Researcher: The target is an AraC family transcriptional regulator from the Terrabacteria group.

Target sequence: MTLIAEIKFQEQHQQLTVIPRERSKNILAYLHKHYAEKVTINDSATAVNISPKECIRSFKKNIHQTPIEYLLNYRVEQAKKLLRHSELSITDIALRAGFSTSAYFSKIFKERVGMTLREYRQRQG

Starting minibinder: DDKEDIELEIMILSDPKEVLDYLKKAKRDKEVFEFLKEQYDNIESQFGVLGGSEEDFKEFEKIFKEQ

This is the structural model for those sequences.
């Protein structure tokens, strides 16, 4: 088998199958695109054409978090940016970061960041 | 094995009401419900992702306080 034939064979295999590590990257891309909206595991799995259970297992294996935990951490990081770069109200920041209630947003922010929203905004200037 | 299946069953639910219904039914099985108590924070996080209302969060909290 010549080198050229081996290269063509490898290209055909990549076109016909989705590599497991690439599935996790595609799940990440979906979560990053839709983080501010309602996100379900079923929608995420459909986006990459796998079962919901495989979506969770594959994501945990490669990212070392569940998709749910990852999404919440990502939302908190987006909220940090808004706190540093705007004077938006806490309610507006919660909404833009994808949180349905300000109460849950405040709770999860303190748990994940280790300080309140007010403390964070004051410390960041 | 059985614990992983329970985690997956809850995590694939797509609506806060479905999660609440699952938890209410799970109260009938003491061993399953004790495991779910260990998963309290993970289940709460799921309400956050699914867009749970304040009423959904309150009902979730009530389920675990009544045991």
């Amino acid at each position: 088998m010549t080198l050229i034939a081996e290269i063509k064979f490898q290209e055909q295999h990549q076109q016909l199958t989705v590599i497991p590590r690439e599935r996790s990257k595609n799940i990440l891309a979906y979560l990053h695109k839709h983080y501010a909206e309602k996100v379900t595991i079923n929608d995420s799995a459909t986006a990459v054409n796998i079962s919901p259970k495989e979506c969770i297992r594959s994501f945990k294996k490669n990212i070392h978090q569940t998709p749910i935990e990852y999404l919440l951490n990502y939302r908190v990081e987006q909220a940090k940016k808004l706190l540093r770069h705007s004077e938006l109200s806490i309610t507006d920041i919660a909404l833009r970061a994808g949180f349905s209630t300000s109460a849950y947003f405040s709770k999860i922010f303190k748990e994940r960041v280790g300080m309140t929203l007010r403390e964070y905004r004051q410390r960041q200037g | 094995d059985d614990k992983e299946d329970i985690e997956l069953e809850i995590m694939i639910l797509s609506d806060p009401k479905e999660v609440l219904d699952y938890l209410k039914k799970a109260k009938r099985d003491k061993e399953v419900f004790e495991f779910l108590k260990e998963q309290y924070d993970n289940i709460e996080s799921q309400f956050g992702v699914l867009g749970g209302s304040e009423e959904d969060f309150k009902e979730f909290e009530k389920i675990f306080k009544e045991q």

Modeller: Every structure and binding effect discussed here is computed, not measured.

Researcher: Binder F57, in helix 4, rests against target Y104. Can I order F57->V without worrying about losing binding?

Modeller: No, predicted binding drops sharply. Valine keeps no stable target contact, probably being too short to reach Y104. The working design changes only when a mutation improves on it.

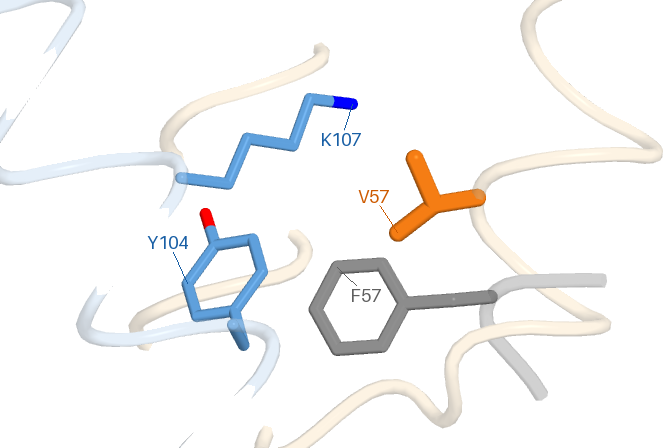
F57->V near target Y104 and K107, with the old side chain gray, the new one orange and target residues blue. Only one of the repeated predictions is pictured each time, with dashes for its possible hydrogen bonds; the text follows the consensus of the predictions, so the two can differ.

Researcher: Binder M11, in helix 1, touches target I56, T66 and I68. Say we engineer in M11->Y. Gain, loss, or no real change?

Modeller: A large predicted loss. Tyrosine retains only I68, suggesting that its rigid ring fits poorly where a flexible chain can settle.

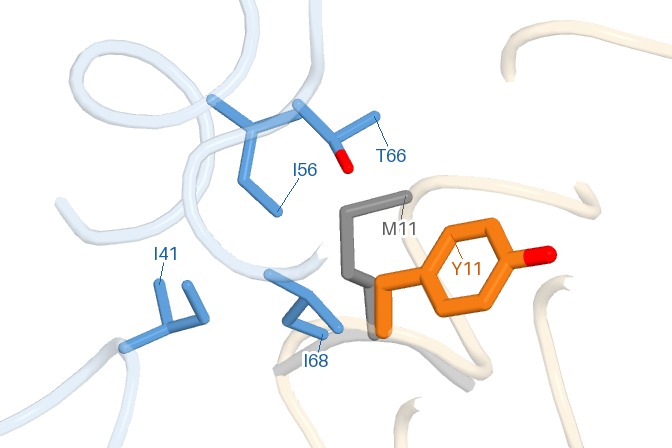
M11->Y with target I41, I56, T66 and I68.

Researcher: Binder loop residue S14 touches target T40 and hydrogen-bonds to N42, with a backbone hydrogen bond to K38. Does S14->L weaken binding?

Modeller: Yes, severely, in the prediction. No reliable bound arrangement emerges, so the new contacts are unknown. Leucine may be too large and nonpolar here.

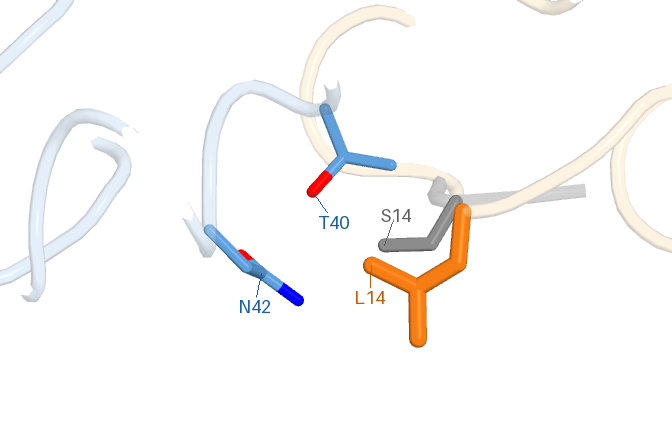
S14->L with target T40 and N42.

Researcher: Binder E4, in helix 1, forms a salt bridge with target R57. Is E4->R bad news for binding?

Modeller: No, the prediction is neutral. Arginine makes no lasting target contact, so the salt bridge seems dispensable.

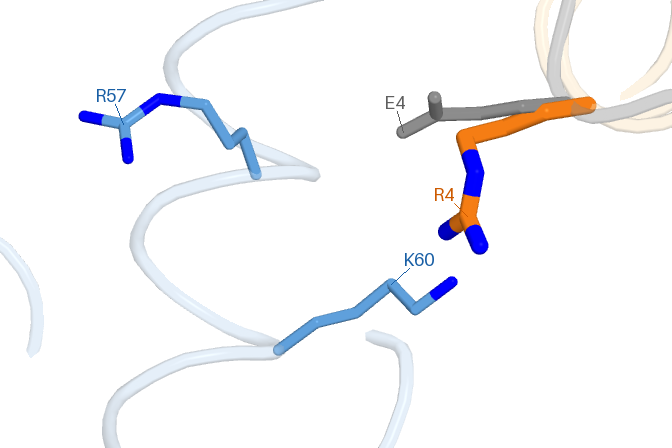
E4->R with target R57 and K60.

Researcher: Back to binder S14, beside target K38, T40 and N42. Would S14->T bind any differently from the working design?

Modeller: Yes, far more weakly, as modelled. Threonine keeps the K38 and T40 contacts but merely touches N42, and binder I12 also loses its backbone hydrogen bond to N42. The extra methyl probably disturbs a tight polar fit.

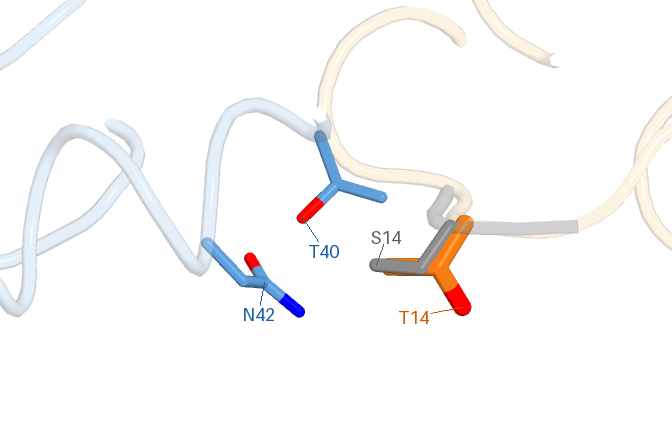
S14->T with target T40 and N42.

Researcher: Binder E7, in helix 1, grazes target K60. Can I order E7->F without sacrificing binding?

Modeller: Yes, binding is expected to hold steady. Phenylalanine meets target T66 and binder I12 gains target K53, while binder M11 loses its packing. These shifts may cancel out.

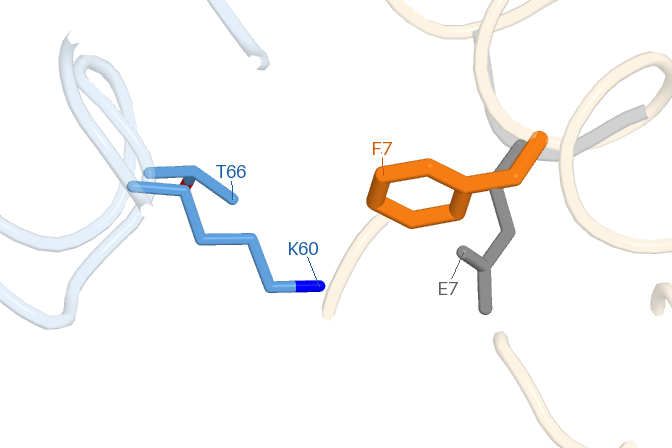
E7->F with target K60 and T66.

Researcher: Binder V49, in helix 3, nestles among target V39, I68, L71 and L72. With V49->S, is it gain, loss, or no real change?

Modeller: A large computed loss. Serine keeps only I68, which binder M11 stops touching. Binder E44 gains a backbone hydrogen bond to target Y104, but that apparently cannot offset leaving a hydrophobic patch poorly filled.

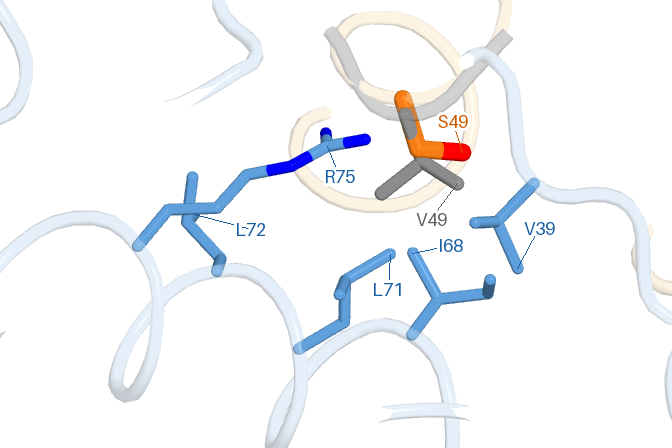
V49->S with target V39, I68, L71, L72 and R75.

Researcher: Binder S45, in helix 3, brushes target I68, L72, Y104 and R112. Does S45->P weaken binding?

Modeller: Yes, predicted binding falls steeply. Proline contacts target L72, while binder V49 loses it. Lacking a backbone amide hydrogen, proline probably distorts the helix.

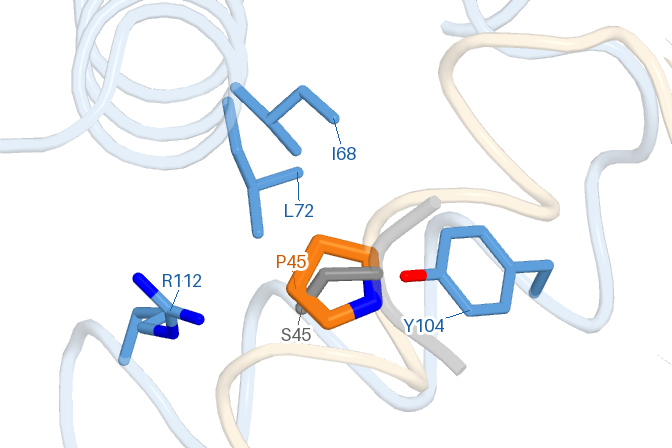
S45->P with target I68, L72, Y104 and R112.

Researcher: Binder M11 lies against target I56, T66 and I68. Frankly, is M11->Q bad news?

Modeller: No, predicted binding is about the same. Glutamine keeps I56 and I68, and binder I12 picks up target K53. Unlike tyrosine, it may mimic methionine's slender, flexible shape.

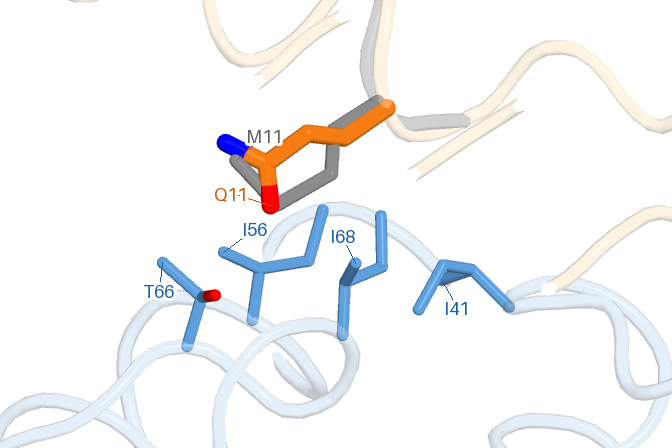
M11->Q with target I41, I56, T66 and I68.

Researcher: Binder L8, in helix 1, contacts target K53 and I56. Would L8->M bind any differently?

Modeller: Yes, more strongly, by prediction. Methionine keeps both contacts and adds target R57, although binder V49 loses target L72. Its longer reach probably helps it lie along the arginine's hydrocarbon stem. L8->M joins the working design.

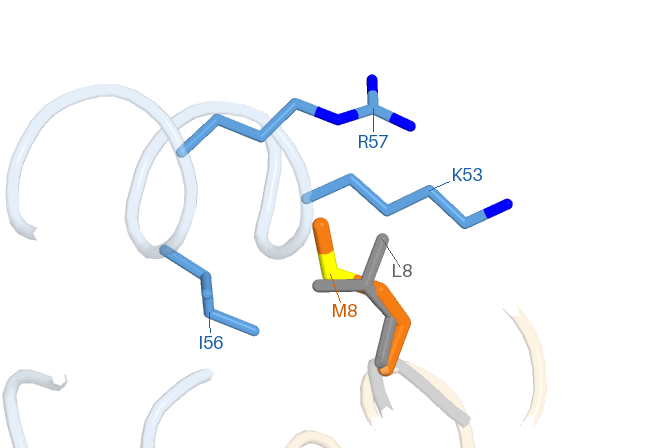
L8->M with target K53, I56 and R57.

Researcher: Binder loop residue G51 only skims target S100. Can I order G51->N without losing binding?

Modeller: Yes, modelled binding holds steady. Asparagine touches target K38 and S100, while binder V49 and L50 pick up target L72 and T40, respectively. The added contacts bring no evident benefit, so glycine stays.

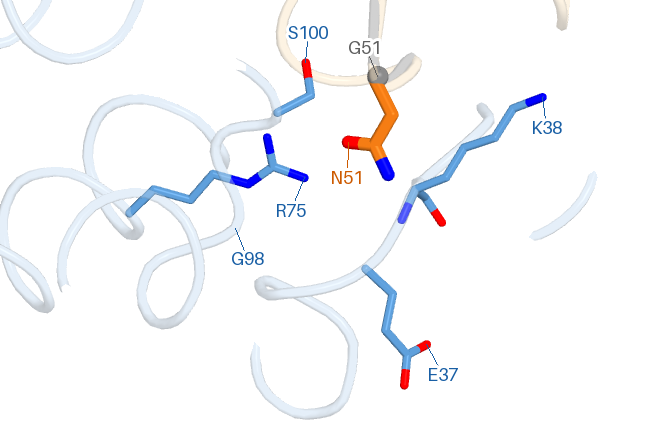
G51->N with target E37, K38, R75, G98 and S100.

Researcher: Binder G48, in helix 3, hydrogen-bonds through its backbone to target R75. Say we introduce G48->N. Gain, loss, or no real change?

Modeller: A predicted gain. Asparagine keeps that bond, settles against target F99 and Y104, and hydrogen-bonds to the S100 backbone. Binder L50 also gains target T40. The new side chain seems to fill vacant space with a polar partner nearby. G48->N is carried forward.

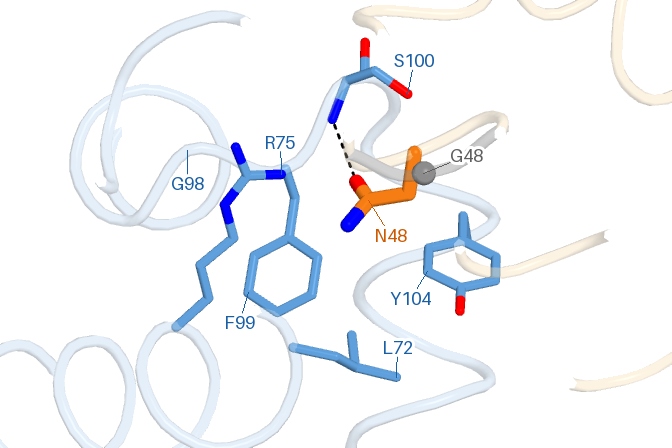
G48->N with target L72, R75, G98, F99, S100 and Y104.

Researcher: Binder M11 still touches target I56, T66 and I68. Does M11->Q weaken binding in this working design?

Modeller: No, computed binding looks unaffected. Glutamine preserves all those contacts, again suggesting that shape matters more than polarity here. Methionine stays.

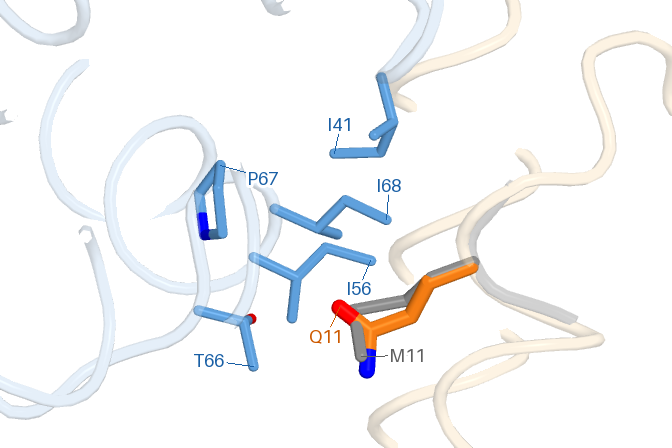
M11->Q with target I41, I56, T66, P67 and I68.

Researcher: Binder V49 now contacts target V39 and L71, and its backbone hydrogen-bonds to that of V39. Is V49->S bad news here?

Modeller: Yes, predicted binding suffers. Serine keeps the backbone bond and hydrogen-bonds to target R75, but loses the packing. Binder N48 trades its R75 bond for new ones to target G98 and S100, and binder I12 loses target I56. Hydrogen bonds apparently cannot replace valine's nonpolar fit.

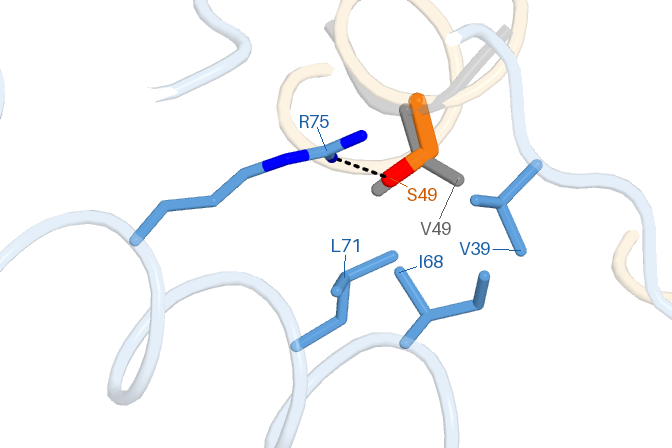
V49->S with target V39, I68, L71 and R75.

Researcher: Binder S45 lightly touches target I68, L72 and Y104. Would S45->A bind any differently?

Modeller: No, essentially no differently in the prediction. The same glancing contacts remain. The hydroxyl seems unnecessary, and alanine, unlike proline, suits a helix.

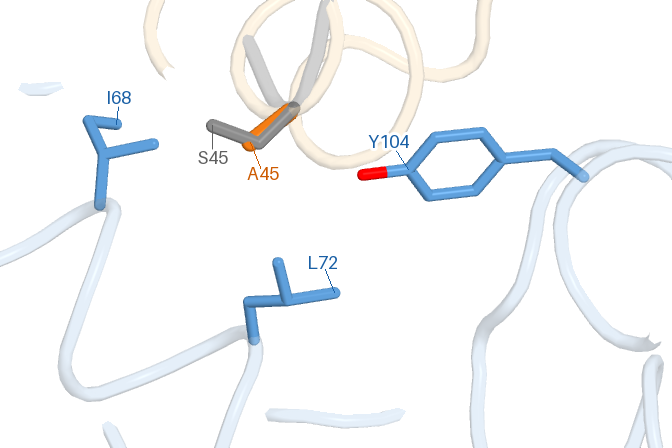
S45->A with target I68, L72 and Y104.

Researcher: Binder E44, in helix 3, leans on target Y104 and forms a salt bridge with K107. Can I order E44->V without worrying?

Modeller: No, expected binding drops sharply. Valine keeps Y104 but cannot pair with K107. Binder N48 also loses its bond to the target S100 backbone, and binder E54 leaves target T101. The salt bridge may help position this whole region.

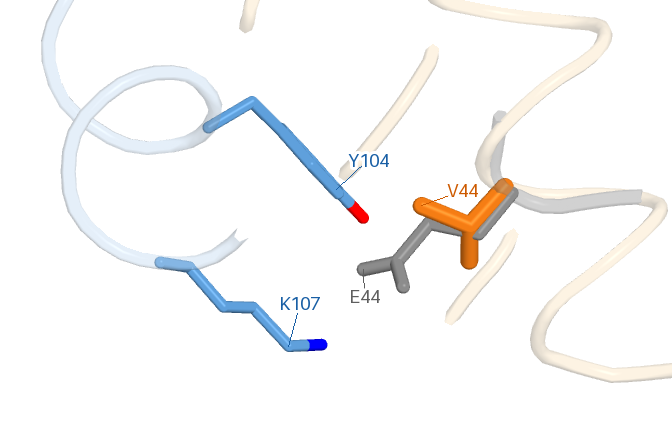
E44->V with target Y104 and K107.

Researcher: Binder F57 now sits against target T101 and Y104. Say we make F57->Y. Gain, loss, or no real change?

Modeller: No real change is predicted. Tyrosine keeps both contacts and adds a hydrogen bond to target S100. Given the valine result, the aromatic ring is probably what counts.

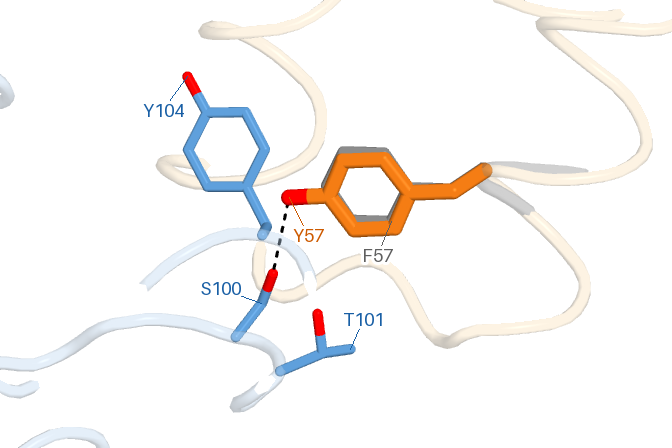
F57->Y with target S100, T101 and Y104.

Researcher: Binder N48 touches target F99 and Y104 and hydrogen-bonds to R75 and S100. Does N48->A weaken binding?

Modeller: Yes, it is predicted to. Alanine keeps R75 and Y104 but loses F99 and S100. Binder S45 gains a hydrogen bond to target Y104, and binder I12 loses target I56. This suggests that asparagine's amide contributes something neither glycine nor alanine supplies.

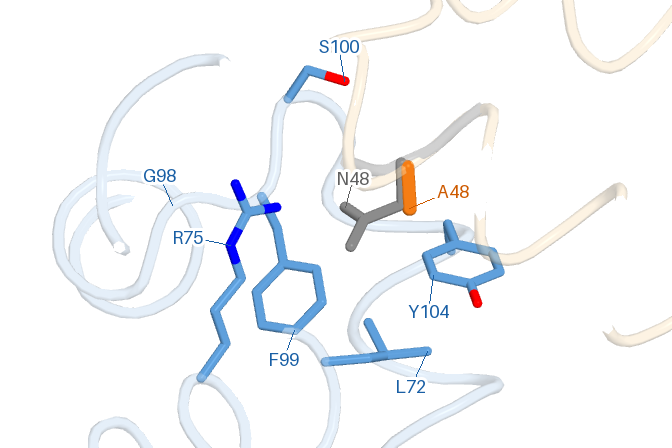
N48->A with target L72, R75, G98, F99, S100 and Y104.

Researcher: Binder loop residue S53 just reaches target T101. Is S53->W bad news for binding?

Modeller: Yes, modelled binding suffers badly. Tryptophan finds no stable target contact, and binder E54 loses T101. Binder E7 gains a salt bridge to target K60, and binder S45 a hydrogen bond to target Y104. These contacts hardly explain so large a drop; perhaps the bulk reshapes the loop.

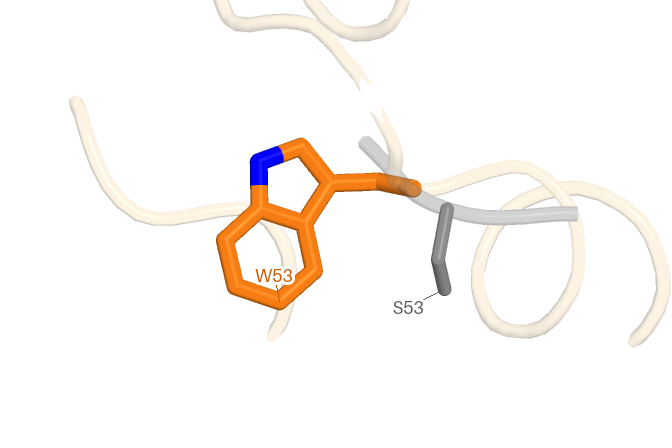
S53->W, with the old binder overlaid on the new pose and no target residue close enough to draw.

Researcher: Which design comes out best overall?

Modeller: The one carrying L8->M and G48->N, predicted to bind far better than the start, with a confidently modelled interface.

Final sequence: DDKEDIEMEIMILSDPKEVLDYLKKAKRDKEVFEFLKEQYDNIESQFNVLGGSEEDFKEFEKIFKEQ

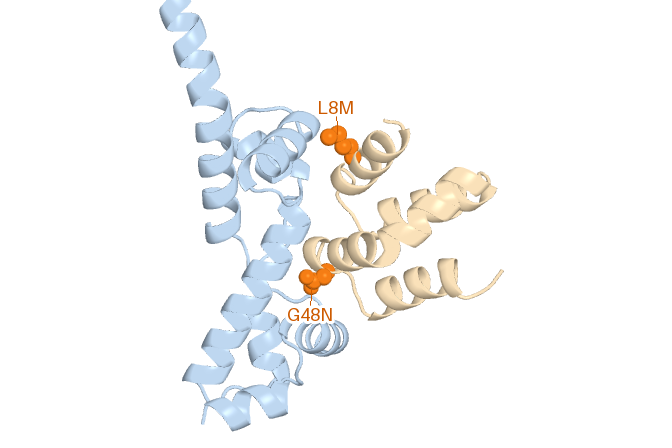
The final complex, with the target pale blue, the binder pale orange and side chains that differ from the start as orange spheres.

Researcher: What does this target want from a binder?

Modeller: Along binder helix 3, the predictions favor nonpolar valine at 49 against target V39 and L71, asparagine at 48 reaching target F99, S100 and Y104, and glutamate at 44 paired with target K107. Binder position 57 suits an aromatic ring beside target Y104.

In binder helix 1, they favor methionine at 8 across target K53, I56 and R57, and flexible methionine or glutamine at 11. The following loop prefers a small serine at 14, hydrogen-bonded to target N42. Binder positions 4, 7 and 51 tolerate the mutations tried.

The predictions argue against bulky rings at binder positions 11 and 53, enlarging 14, proline at 45, serine at 49, trimming 48, and valine at 44 or 57. Extra contacts alone do not ensure better predicted binding; the side chain's size and chemistry need to suit its site.